One glutamate dominated the site studied here: four polar or charged side chains of the starting binder converged on it. It belonged to the target, a DGC domain protein from Syntrophoarchaeum, whose sequence may be one domain of the full protein. The binder was a nanobody, numbered sequentially along the chain shown. The structures were modelled, and every effect on binding was likewise a computed judgement, drawn from how a structure prediction model rated the interface; nothing was measured.

Target sequence: MRALSETVIRYRVADIPMTTDKLVIEGVRGGRRKPICLFPCSGFNIPGEAARRASAIISEEIFPDISETLGIVELTRAFIDGNTPSFRKKLGKQKVITVDGCSYQCAREFITRFLRIEPEREIVIGLGGNREEEASKLTRTRKEDIDRAVLLIKECIEEIYPKSG

Starting nanobody: EVQLQASGGGLVQAGGSLRLSCAASRSISSFLRMGWYRQAPGKQRELVASIYSDGTTRYPDSVKGRFAISRDNAENTVYLQMNSLKPEDTAVYYCNTYDNVRNEFWGQGTQVTVSS

Structure prediction before any mutation:
Amino acid sequence: MRALSETVIRYRVADIPMTTDKLVIEGVRGGRRKPICLFPCSGFNIPGEAARRASAIISEEIFPDISETLGIVELTRAFIDGNTPSFRKKLGKQKVITVDGCSYQCAREFITRFLRIEPEREIVIGLGGNREEEASKLTRTRKEDIDRAVLLIKECIEEIYPKSG
Amino acid sequence: EVQLQASGGGLVQAGGSLRLSCAASRSISSFLRMGWYRQAPGKQRELVASIYSDGTTRYPDSVKGRFAISRDNAENTVYLQMNSLKPEDTAVYYCNTYDNVRNEFWGQGTQVTVSS
Repeated sequence: MRALSETVIRYRVADIPMTTDKLVIEGVRGGRRKPICLFPCSGFNIPGEAARRASAIISEEIFPDISETLGIVELTRAFIDGNTPSFRKKLGKQKVITVDGCSYQCAREFITRFLRIEPEREIVIGLGGNREEEASKLTRTRKEDIDRAVLLIKECIEEIYPKSG
Repeated sequence: EVQLQASGGGLVQAGGSLRLSCAASRSISSFLRMGWYRQAPGKQRELVASIYSDGTTRYPDSVKGRFAISRDNAENTVYLQMNSLKPEDTAVYYCNTYDNVRNEFWGQGTQVTVSS
């Protein structure tokens, strides 16, 4: 009796042309090292999304000259490519700020336990106020949640890297 | 379009206390965050306290435990209670808020002088 065939969708990675040797993580290989690295949470809940989006706003718009954002995806790519030691060395020369959404502090745990780096600052964004029903919602992130996170990170950077004026 | 007026500065002996006030031209309940900064002569401006609409407060280590920020929505005023003052606290103190994360509004400074 023959086994039942099933419909399978495969992505044969070896058949997909890899037109580049490796993806170069921006800010790791592409220029001057920034003194500050933001390492945000990768969670999908409201404070996790706020952490990620706020970190991007900080490094791209508010403090582009002194900060950059790298996260779990960049670390995972480095690990897959055998580049974890280089990634660790880079972060070891920066002032790392972990930007977590909640008190589990997964970003901090990666930085301290996996990479063995002491962060300069640890930020937990949280929900901002009493929004107990929204902790697990994936689509309810508001502009105010992101703006609050931006201001928290901005204040932290100003304490670490004073600017004139 | 936001106007902030800081007041309450003055001369005080070391170990003393002052309370600064920052009155806003609009309801402070609409502000996401208000903060106090200080600048001593020849030094960079530094944060000394911030308060968010959800009640979250932040302080640098240099003032933690000595300074307390609070808000009174009915009076449209944010306060900075400064206790155990030291000569190092001598500075011009400014309050600020944001229209959005890119637009800051600043009050006029109020001088605080702590004598030894």

The glutamate was target Glu155. Binder Arg33 (CDR1) and Arg58 (CDR2) formed salt bridges with it, and Ser50 and Tyr52 (both CDR2) hydrogen-bonded to it. Around it, the target offered a greasy patch (Leu151, Leu152), a second acid (Glu159) and a basic residue (Arg148). Each mutant below was built on the running best, the strongest design up to that point.

### Mutant 1: p.Leu32Ile

Leu32, in CDR1, rested against target Asp147 and Leu151. With the mutation to isoleucine, the modelled interaction got stronger, and Ile32 was carried forward. The new side chain touched Glu144, Asp147, Arg148 and Leu151. Isoleucine is as hydrophobic as leucine but branched differently, which may have suited this surface better.

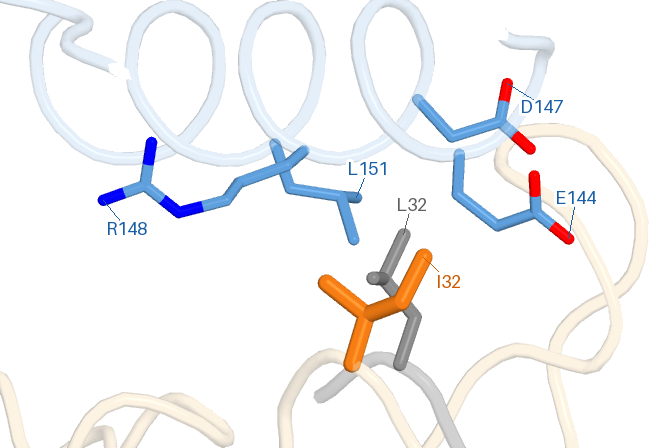
Close-up of p.Leu32Ile near target Glu144, Asp147, Arg148 and Leu151, with the old side chain in gray, the new one in orange and the target's residues in blue. Only one of the repeated predictions is pictured each time, with dashes for its possible hydrogen bonds; the discussion ignores those that don't recur across predictions.

### Mutant 2: p.Arg33Trp/p.Asn100Pro/p.Arg102Lys/p.Glu104Leu

Arg33 touched Leu151 and held a salt bridge with Glu155. In CDR3, Asn100 only grazed Lys143, while Arg102 and Glu104 were salt-bridged to Glu61 and Lys154. This mutant was predicted to weaken binding greatly, so the running best was kept. The model reached no reliable placement, leaving no new contacts to read. Tryptophan and leucine carry no charge, so lost ion pairs at positions 33 and 104 may have contributed.

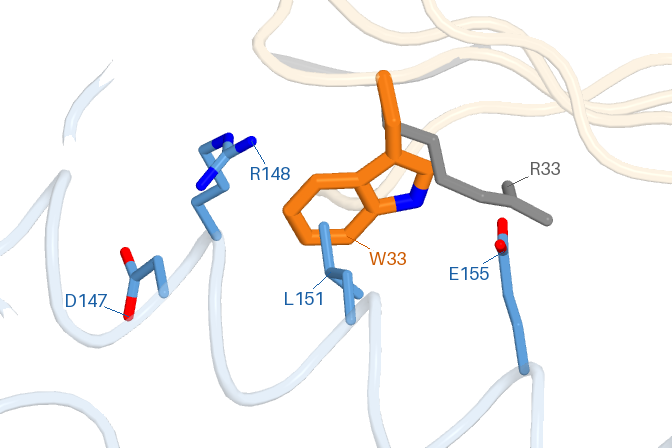
p.Arg33Trp laid onto the earlier design's pose, near target Asp147, Arg148, Leu151 and Glu155.

### Mutant 3: p.Arg33Asn/p.Arg58Asp

Both arginines paired with Glu155; Arg58 also reached Glu159. Together the mutations were expected to hurt binding severely, and neither was retained. Again the binder could not be placed with confidence. An aspartate at position 58 would set a negative charge near two target glutamates, a likely source of repulsion, though the pair was not separated.

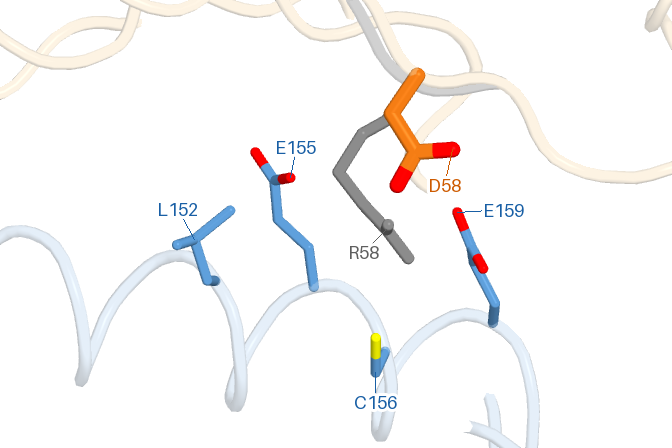
p.Arg58Asp laid onto the earlier design's pose, near target Leu152, Glu155, Cys156 and Glu159.

### Mutant 4: p.Tyr52Phe/p.Asp54Asn

Tyr52 lay against Leu151, Leu152 and Glu155, with hydrogen bonds to Glu155 and to the backbone of Leu151 and Leu152. Asp54, also in CDR2, was salt-bridged to Arg148. Predicted affinity was higher for this mutant, and both mutations entered the running best. Phe52 kept the two leucines and Glu155 and added contact with Arg148; Asn54 touched Arg148 and hydrogen-bonded to the backbone of Leu127. The salt bridge between binder Glu104 and target Lys154 disappeared. Phenylalanine's fully nonpolar ring may suit the leucines, but the two mutations cannot be credited separately.

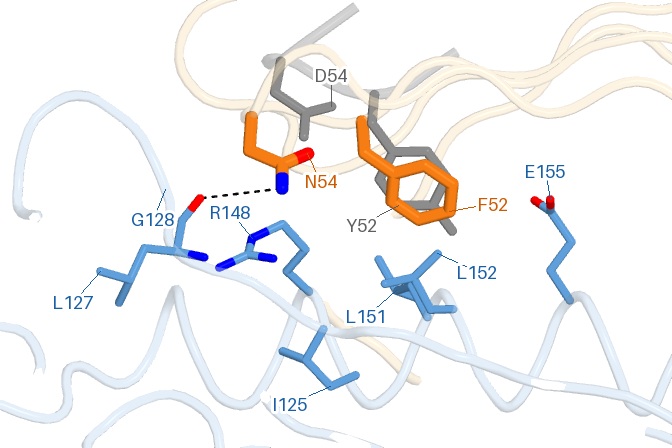
Close-up of p.Tyr52Phe/p.Asp54Asn near target Ile125, Leu127, Gly128, Arg148, Leu151, Leu152 and Glu155.

### Mutant 5: p.Ser53Ala/p.Val101Leu

Ser53 (CDR2) hydrogen-bonded to Glu144, and Val101 (CDR3) nestled against Asp147, Val150 and Leu151. The mutant underperformed in silico by a wide margin, and the running best stood. No dependable pose emerged. Alanine's side chain cannot form a hydrogen bond, and leucine is bulkier than valine; either change could have mattered.

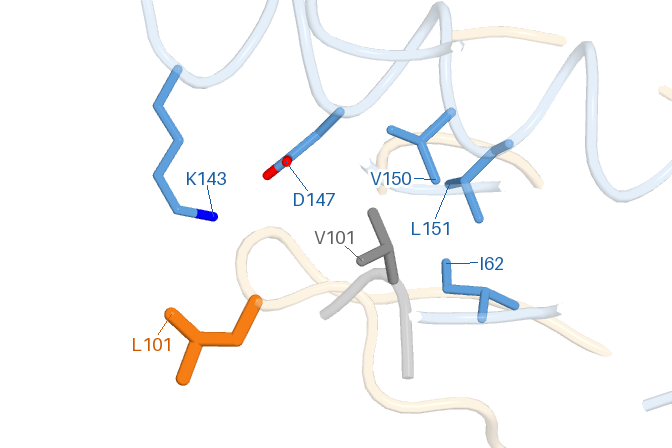
p.Val101Leu laid onto the earlier design's pose, near target Ile62, Lys143, Asp147, Val150 and Leu151.

### Mutant 6: p.Ser50Leu/p.Arg102Gly

Ser50 hydrogen-bonded to Glu155, and Arg102 was salt-bridged to Glu61. Replacing both was predicted to weaken binding strongly, and the design was not adopted. Its placement was too uncertain to interpret. Leucine would put a greasy side chain, unable to hydrogen-bond, beside a charged glutamate, a plausible part of the loss.

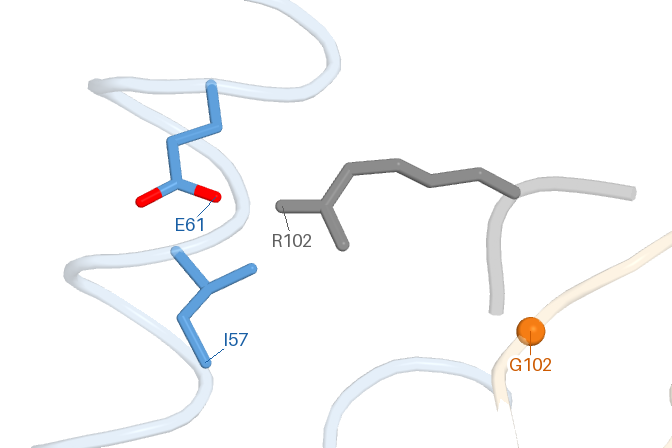
p.Arg102Gly laid onto the earlier design's pose, near target Ile57 and Glu61.

### Mutant 7: p.Asn54Thr/p.Arg58Asn/p.Asn100Ser/p.Val101Ala

Asn54 contacted Arg148 and the backbone of Leu127. Arg58 bridged Glu155 and Glu159, although target Arg121, of like charge, lay nearby. Asn100 had no lasting contact; Val101 still covered Asp147, Val150 and Leu151. Predicted affinity was far lower, so none of the four mutations was kept. The modelled complex was not trustworthy. Neutral asparagine cannot replace arginine's salt bridges, which may explain part of the drop.

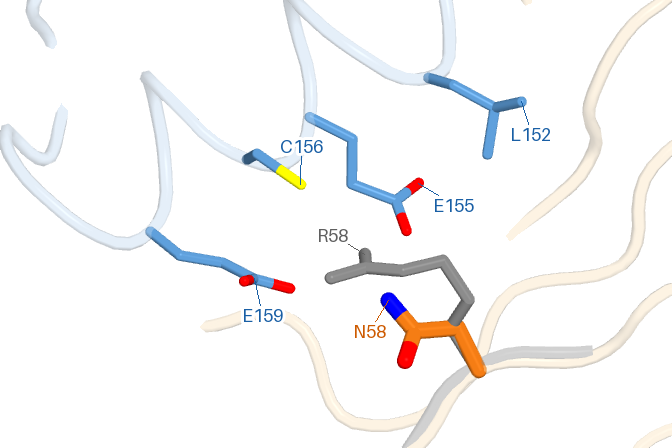
p.Arg58Asn laid onto the earlier design's pose, near target Leu152, Glu155, Cys156 and Glu159.

### Mutant 8: p.Ser50Thr/p.Ser53Thr

The two serines hydrogen-bonded to Glu155 and Glu144 respectively. Exchanging both for threonine made the modelled interaction much weaker, and the running best was unchanged. The pose was unreliable. Threonine keeps the hydroxyl group, so lost hydrogen-bonding ability is not an obvious cause; its extra bulk may have been poorly tolerated.

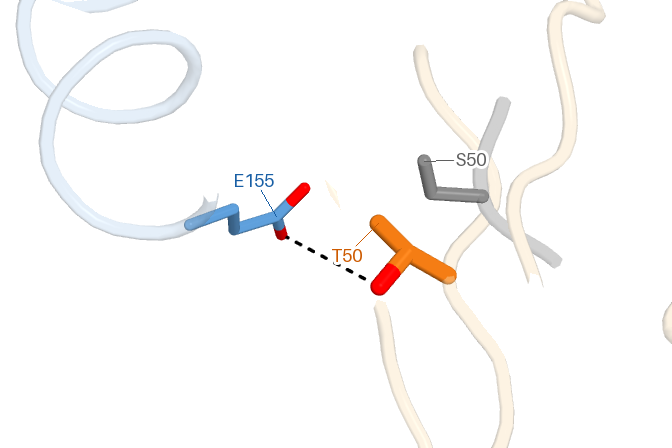
Close-up of p.Ser50Thr near target Glu155.

### Mutant 9: p.Tyr98Asn/p.Asp99Leu

In CDR3, Tyr98 lay against Leu151 and Lys154, while its neighbour Asp99 had no stable contact. This mutant outperformed the running best in silico and replaced it. Asn98 kept only Leu151, and Leu99 touched nothing consistently. Elsewhere, Asn54 gained a hydrogen bond to the backbone of Ile125, but Gln44 lost Pro162, Val101 lost Leu151 and Arg102 lost its salt bridge with Glu61. With more contacts lost than gained, the contacts do not explain the improvement.

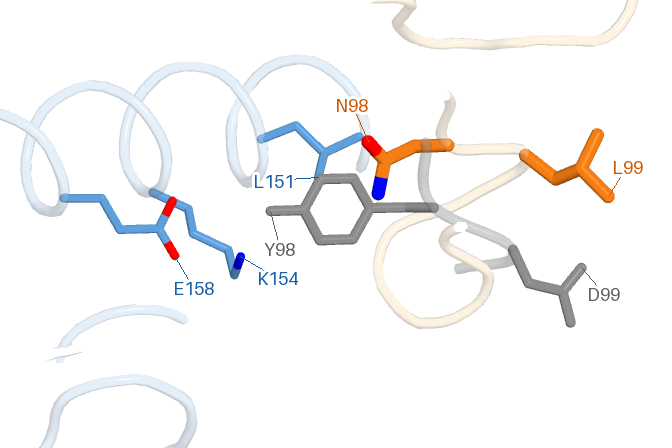
Close-up of p.Tyr98Asn/p.Asp99Leu near target Leu151, Lys154 and Glu158.

### Mutant 10: p.Ile32Arg/p.Arg58Tyr

Ile32 sat against Asp147, Arg148 and Leu151. Arg58 touched Leu152 and kept its salt bridges with Glu155 and Glu159. The mutant was expected to hurt binding badly, and both original residues stayed. No pose could be relied on. Tyrosine lacks the positive charge that had faced the two glutamates, a probable weakness, but the contribution of Arg32 is unresolved.

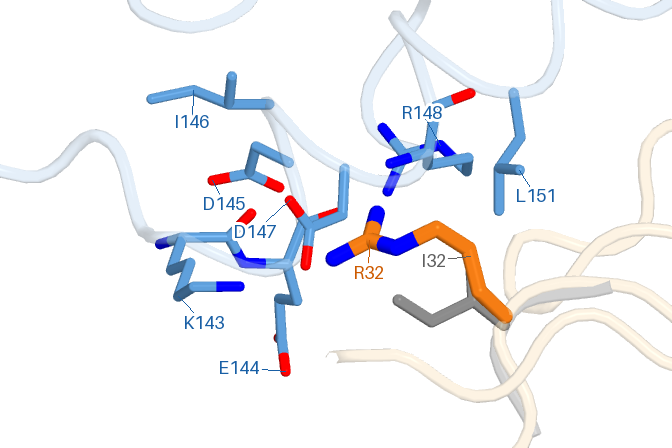
p.Ile32Arg laid onto the earlier design's pose, near target Lys143, Glu144, Asp145, Ile146, Asp147, Arg148 and Leu151.

### Mutant 11: p.Arg33Gly

This single mutation removed the whole side chain that touched Leu151 and paired with Glu155. Predicted affinity fell sharply, and Arg33 was retained. Gly33 merely grazed Leu151. Gln44 met Pro162 and Arg102 paired with Glu61 again, whereas Ile32 lost Arg148 and Asn54 lost its bond to the backbone of Ile125. Because position 33 alone had changed, the loss could be assigned to it, most likely through the missing charge opposite Glu155.

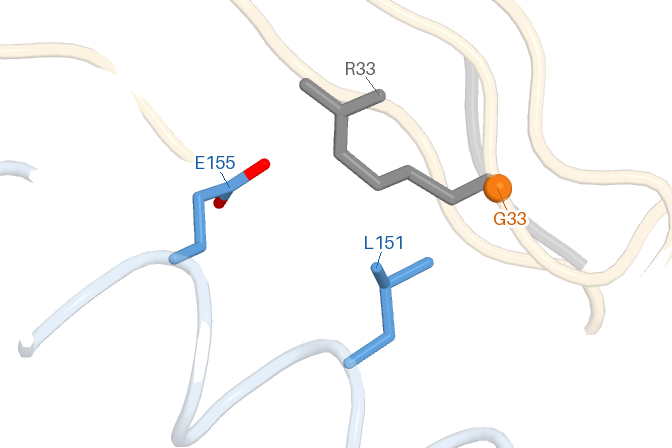
Close-up of p.Arg33Gly near target Leu151 and Glu155.

### Mutant 12: p.Arg33Met/p.Phe52Arg/p.Thr56Val/p.Asn98Gln

Arg33 held Glu155, Phe52 covered Arg148, Leu151, Leu152 and Glu155, Thr56 (CDR2) skimmed Leu152, and Asn98 touched Leu151. The combination was predicted to weaken binding drastically and was set aside. The model gave no firm placement. Methionine cannot form a salt bridge, and an arginine at position 52 would bring charge to the leucines and to like-charged Arg148; these are the likeliest faults.

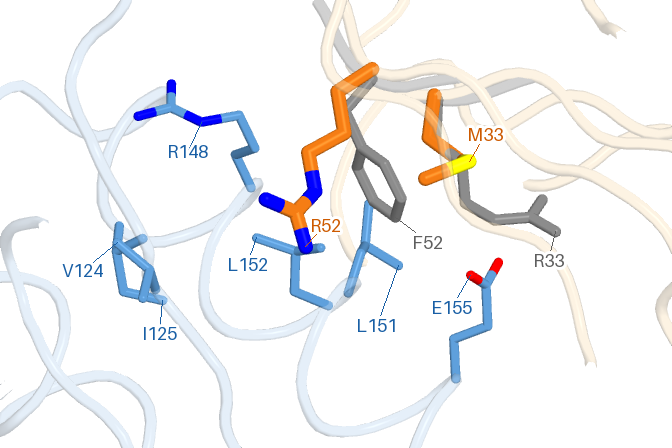
p.Phe52Arg and p.Arg33Met laid onto the earlier design's pose, near target Val124, Ile125, Arg148, Leu151, Leu152 and Glu155.

### Mutant 13: p.Phe52Tyr/p.Ser53Gly/p.Thr56Ser/p.Arg58Lys

Phe52 covered the leucine patch, Arg58 bridged the two glutamates, and Ser53 and Thr56 made only passing contact with Arg148 and Leu152. The mutant fell far behind the running best in silico, which therefore remained in place. Tyr52 hydrogen-bonded to Glu155 but lost Leu151; Gly53 touched nothing lasting, and Ser56 brushed Arg148. Lys58 preserved both salt bridges. Ile32 lost Arg148, and Asn54 lost the backbone of Ile125. Tyrosine's polar hydroxyl may fit the greasy patch less well, but four mutations were entangled.

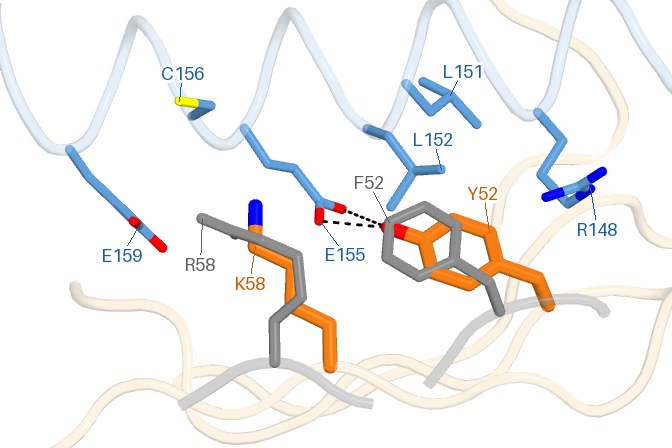
Close-up of p.Phe52Tyr and p.Arg58Lys near target Arg148, Leu151, Leu152, Glu155, Cys156 and Glu159.

### Mutant 14: p.Phe31Ile/p.Thr56Gln/p.Thr57Arg/p.Val101Thr

Phe31 (CDR1) and Thr57 (CDR2) had no lasting contact, Thr56 skimmed Leu152, and Val101 lay on Asp147 and Val150. The four mutations together were predicted to strengthen binding, and all were carried forward. Gln56 now touched Leu152 and hydrogen-bonded to the backbone of Val124. Thr101 kept both of valine's contacts, while Ile31 and Arg57 made none that lasted. Glutamine's longer polar side chain is a plausible contributor, though not an isolated one.

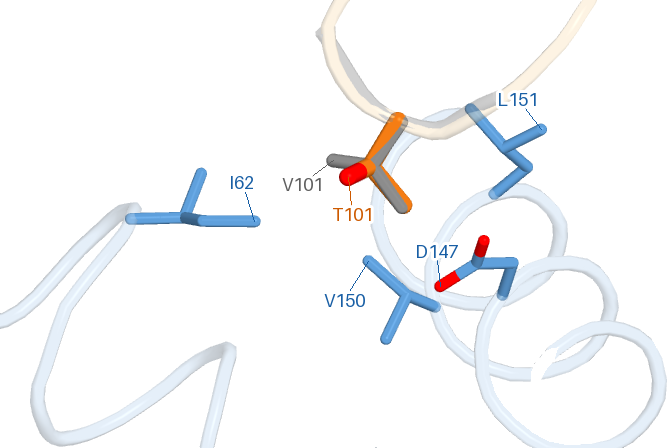
Close-up of p.Val101Thr near target Ile62, Asp147, Val150 and Leu151.

### Mutant 15: p.Asn54Met

Asn54 touched Arg148 and hydrogen-bonded to the backbone of Ile125. Changing it alone to methionine greatly weakened the modelled interaction, so asparagine stayed. Met54 touched Leu127, Gly128 and Arg148, but its side chain could not replace the hydrogen bond. That loss probably outweighed the added contact.

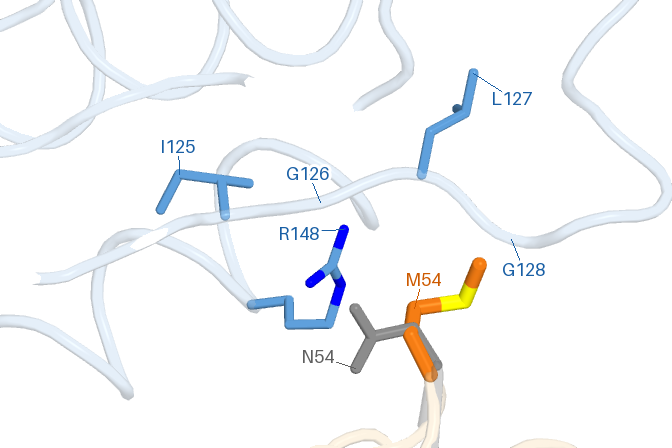
Close-up of p.Asn54Met near target Ile125, Gly126, Leu127, Gly128 and Arg148.

### Mutant 16: p.Ile32Asn

Ile32 still rested on Asp147, Arg148 and Leu151. The single mutation to asparagine lowered predicted affinity, plainly but less drastically than the change at position 54, and was not kept. Asn32 held Arg148 and Leu151 but lost Asp147. A polar side chain probably gains less than isoleucine beside Leu151.

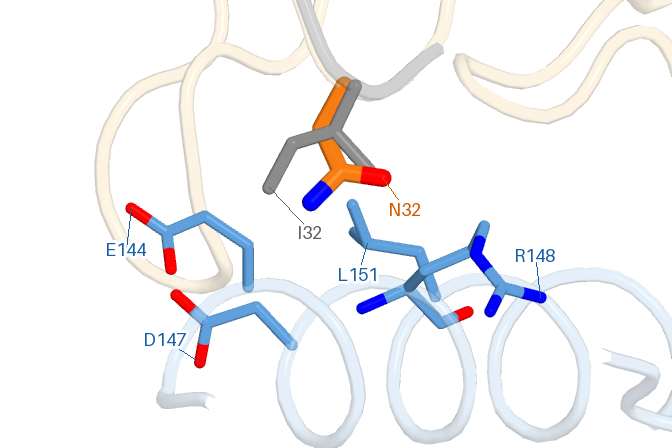
Close-up of p.Ile32Asn near target Glu144, Asp147, Arg148 and Leu151.

### Mutant 17: p.Arg33Lys/p.Phe52Leu/p.Arg58Phe/p.Asn98Tyr

Arg33 and Arg58 formed the salt bridges to Glu155, with Arg58 also reaching Glu159; Phe52 covered the leucine patch, and Asn98 touched Leu151. This mutant was expected to hurt binding severely, and the running best was left intact. The pose was again unreliable. Phenylalanine at position 58 would leave the glutamates without that positive partner, a likely but unisolated cause.

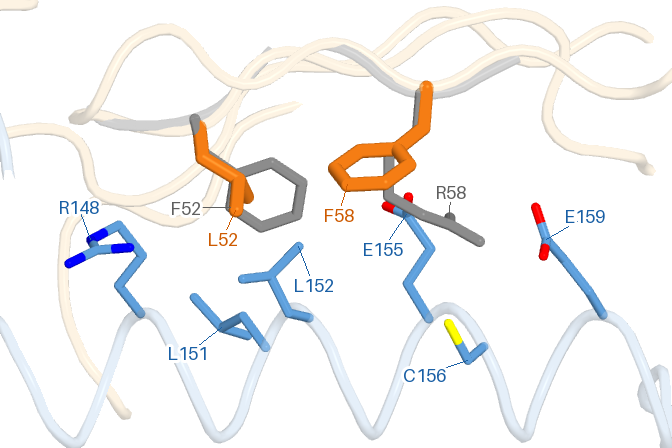
p.Arg58Phe and p.Phe52Leu laid onto the earlier design's pose, near target Arg148, Leu151, Leu152, Glu155, Cys156 and Glu159.

### The overall best design

Mutant 14 remained the best design. Relative to the start it carried p.Phe31Ile/p.Leu32Ile/p.Tyr52Phe/p.Asp54Asn/p.Thr56Gln/p.Thr57Arg/p.Tyr98Asn/p.Asp99Leu/p.Val101Thr, and its predicted affinity was far higher.

Best design: EVQLQASGGGLVQAGGSLRLSCAASRSISSIIRMGWYRQAPGKQRELVASIFSNGQRRYPDSVKGRFAISRDNAENTVYLQMNSLKPEDTAVYYCNTNLNTRNEFWGQGTQVTVSS

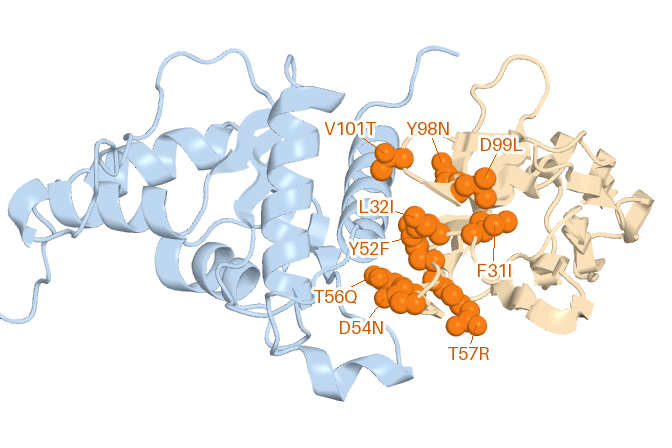
The whole final complex, with the target in pale blue, the binder in pale orange and the side chains that differ from the start as orange spheres.

### What this target wanted from a binder

The predictions favoured positive charge opposite Glu155 and Glu159. Arg33 had the clearest support, since glycine alone was very costly there. Arg58 was never tested alone, but every mutant that replaced it did far worse, even with lysine, which kept the salt bridges.

Position 32 favoured a hydrophobic side chain, isoleucine above leucine, with asparagine worse. Position 54 favoured asparagine, able to hydrogen-bond to the target's backbone; methionine alone was strongly disfavoured. At position 52 phenylalanine appeared in the best design, and tyrosine, leucine and arginine all appeared in poor combinations, so a flat nonpolar ring over Leu151 and Leu152 was the reasonable, unproven choice.

Other positions carried more doubt. Small serines at 50 and 53 were best left alone, as every combination altering them failed in silico. Gln56, Asn98 and Thr101 came with improvements, but always in company. The salt bridge from Arg102 to Glu61 seemed dispensable, since it was absent from the best design. The predictions advised most clearly against removing Arg33, giving up the polar side chain at 54, or placing a polar one at 32.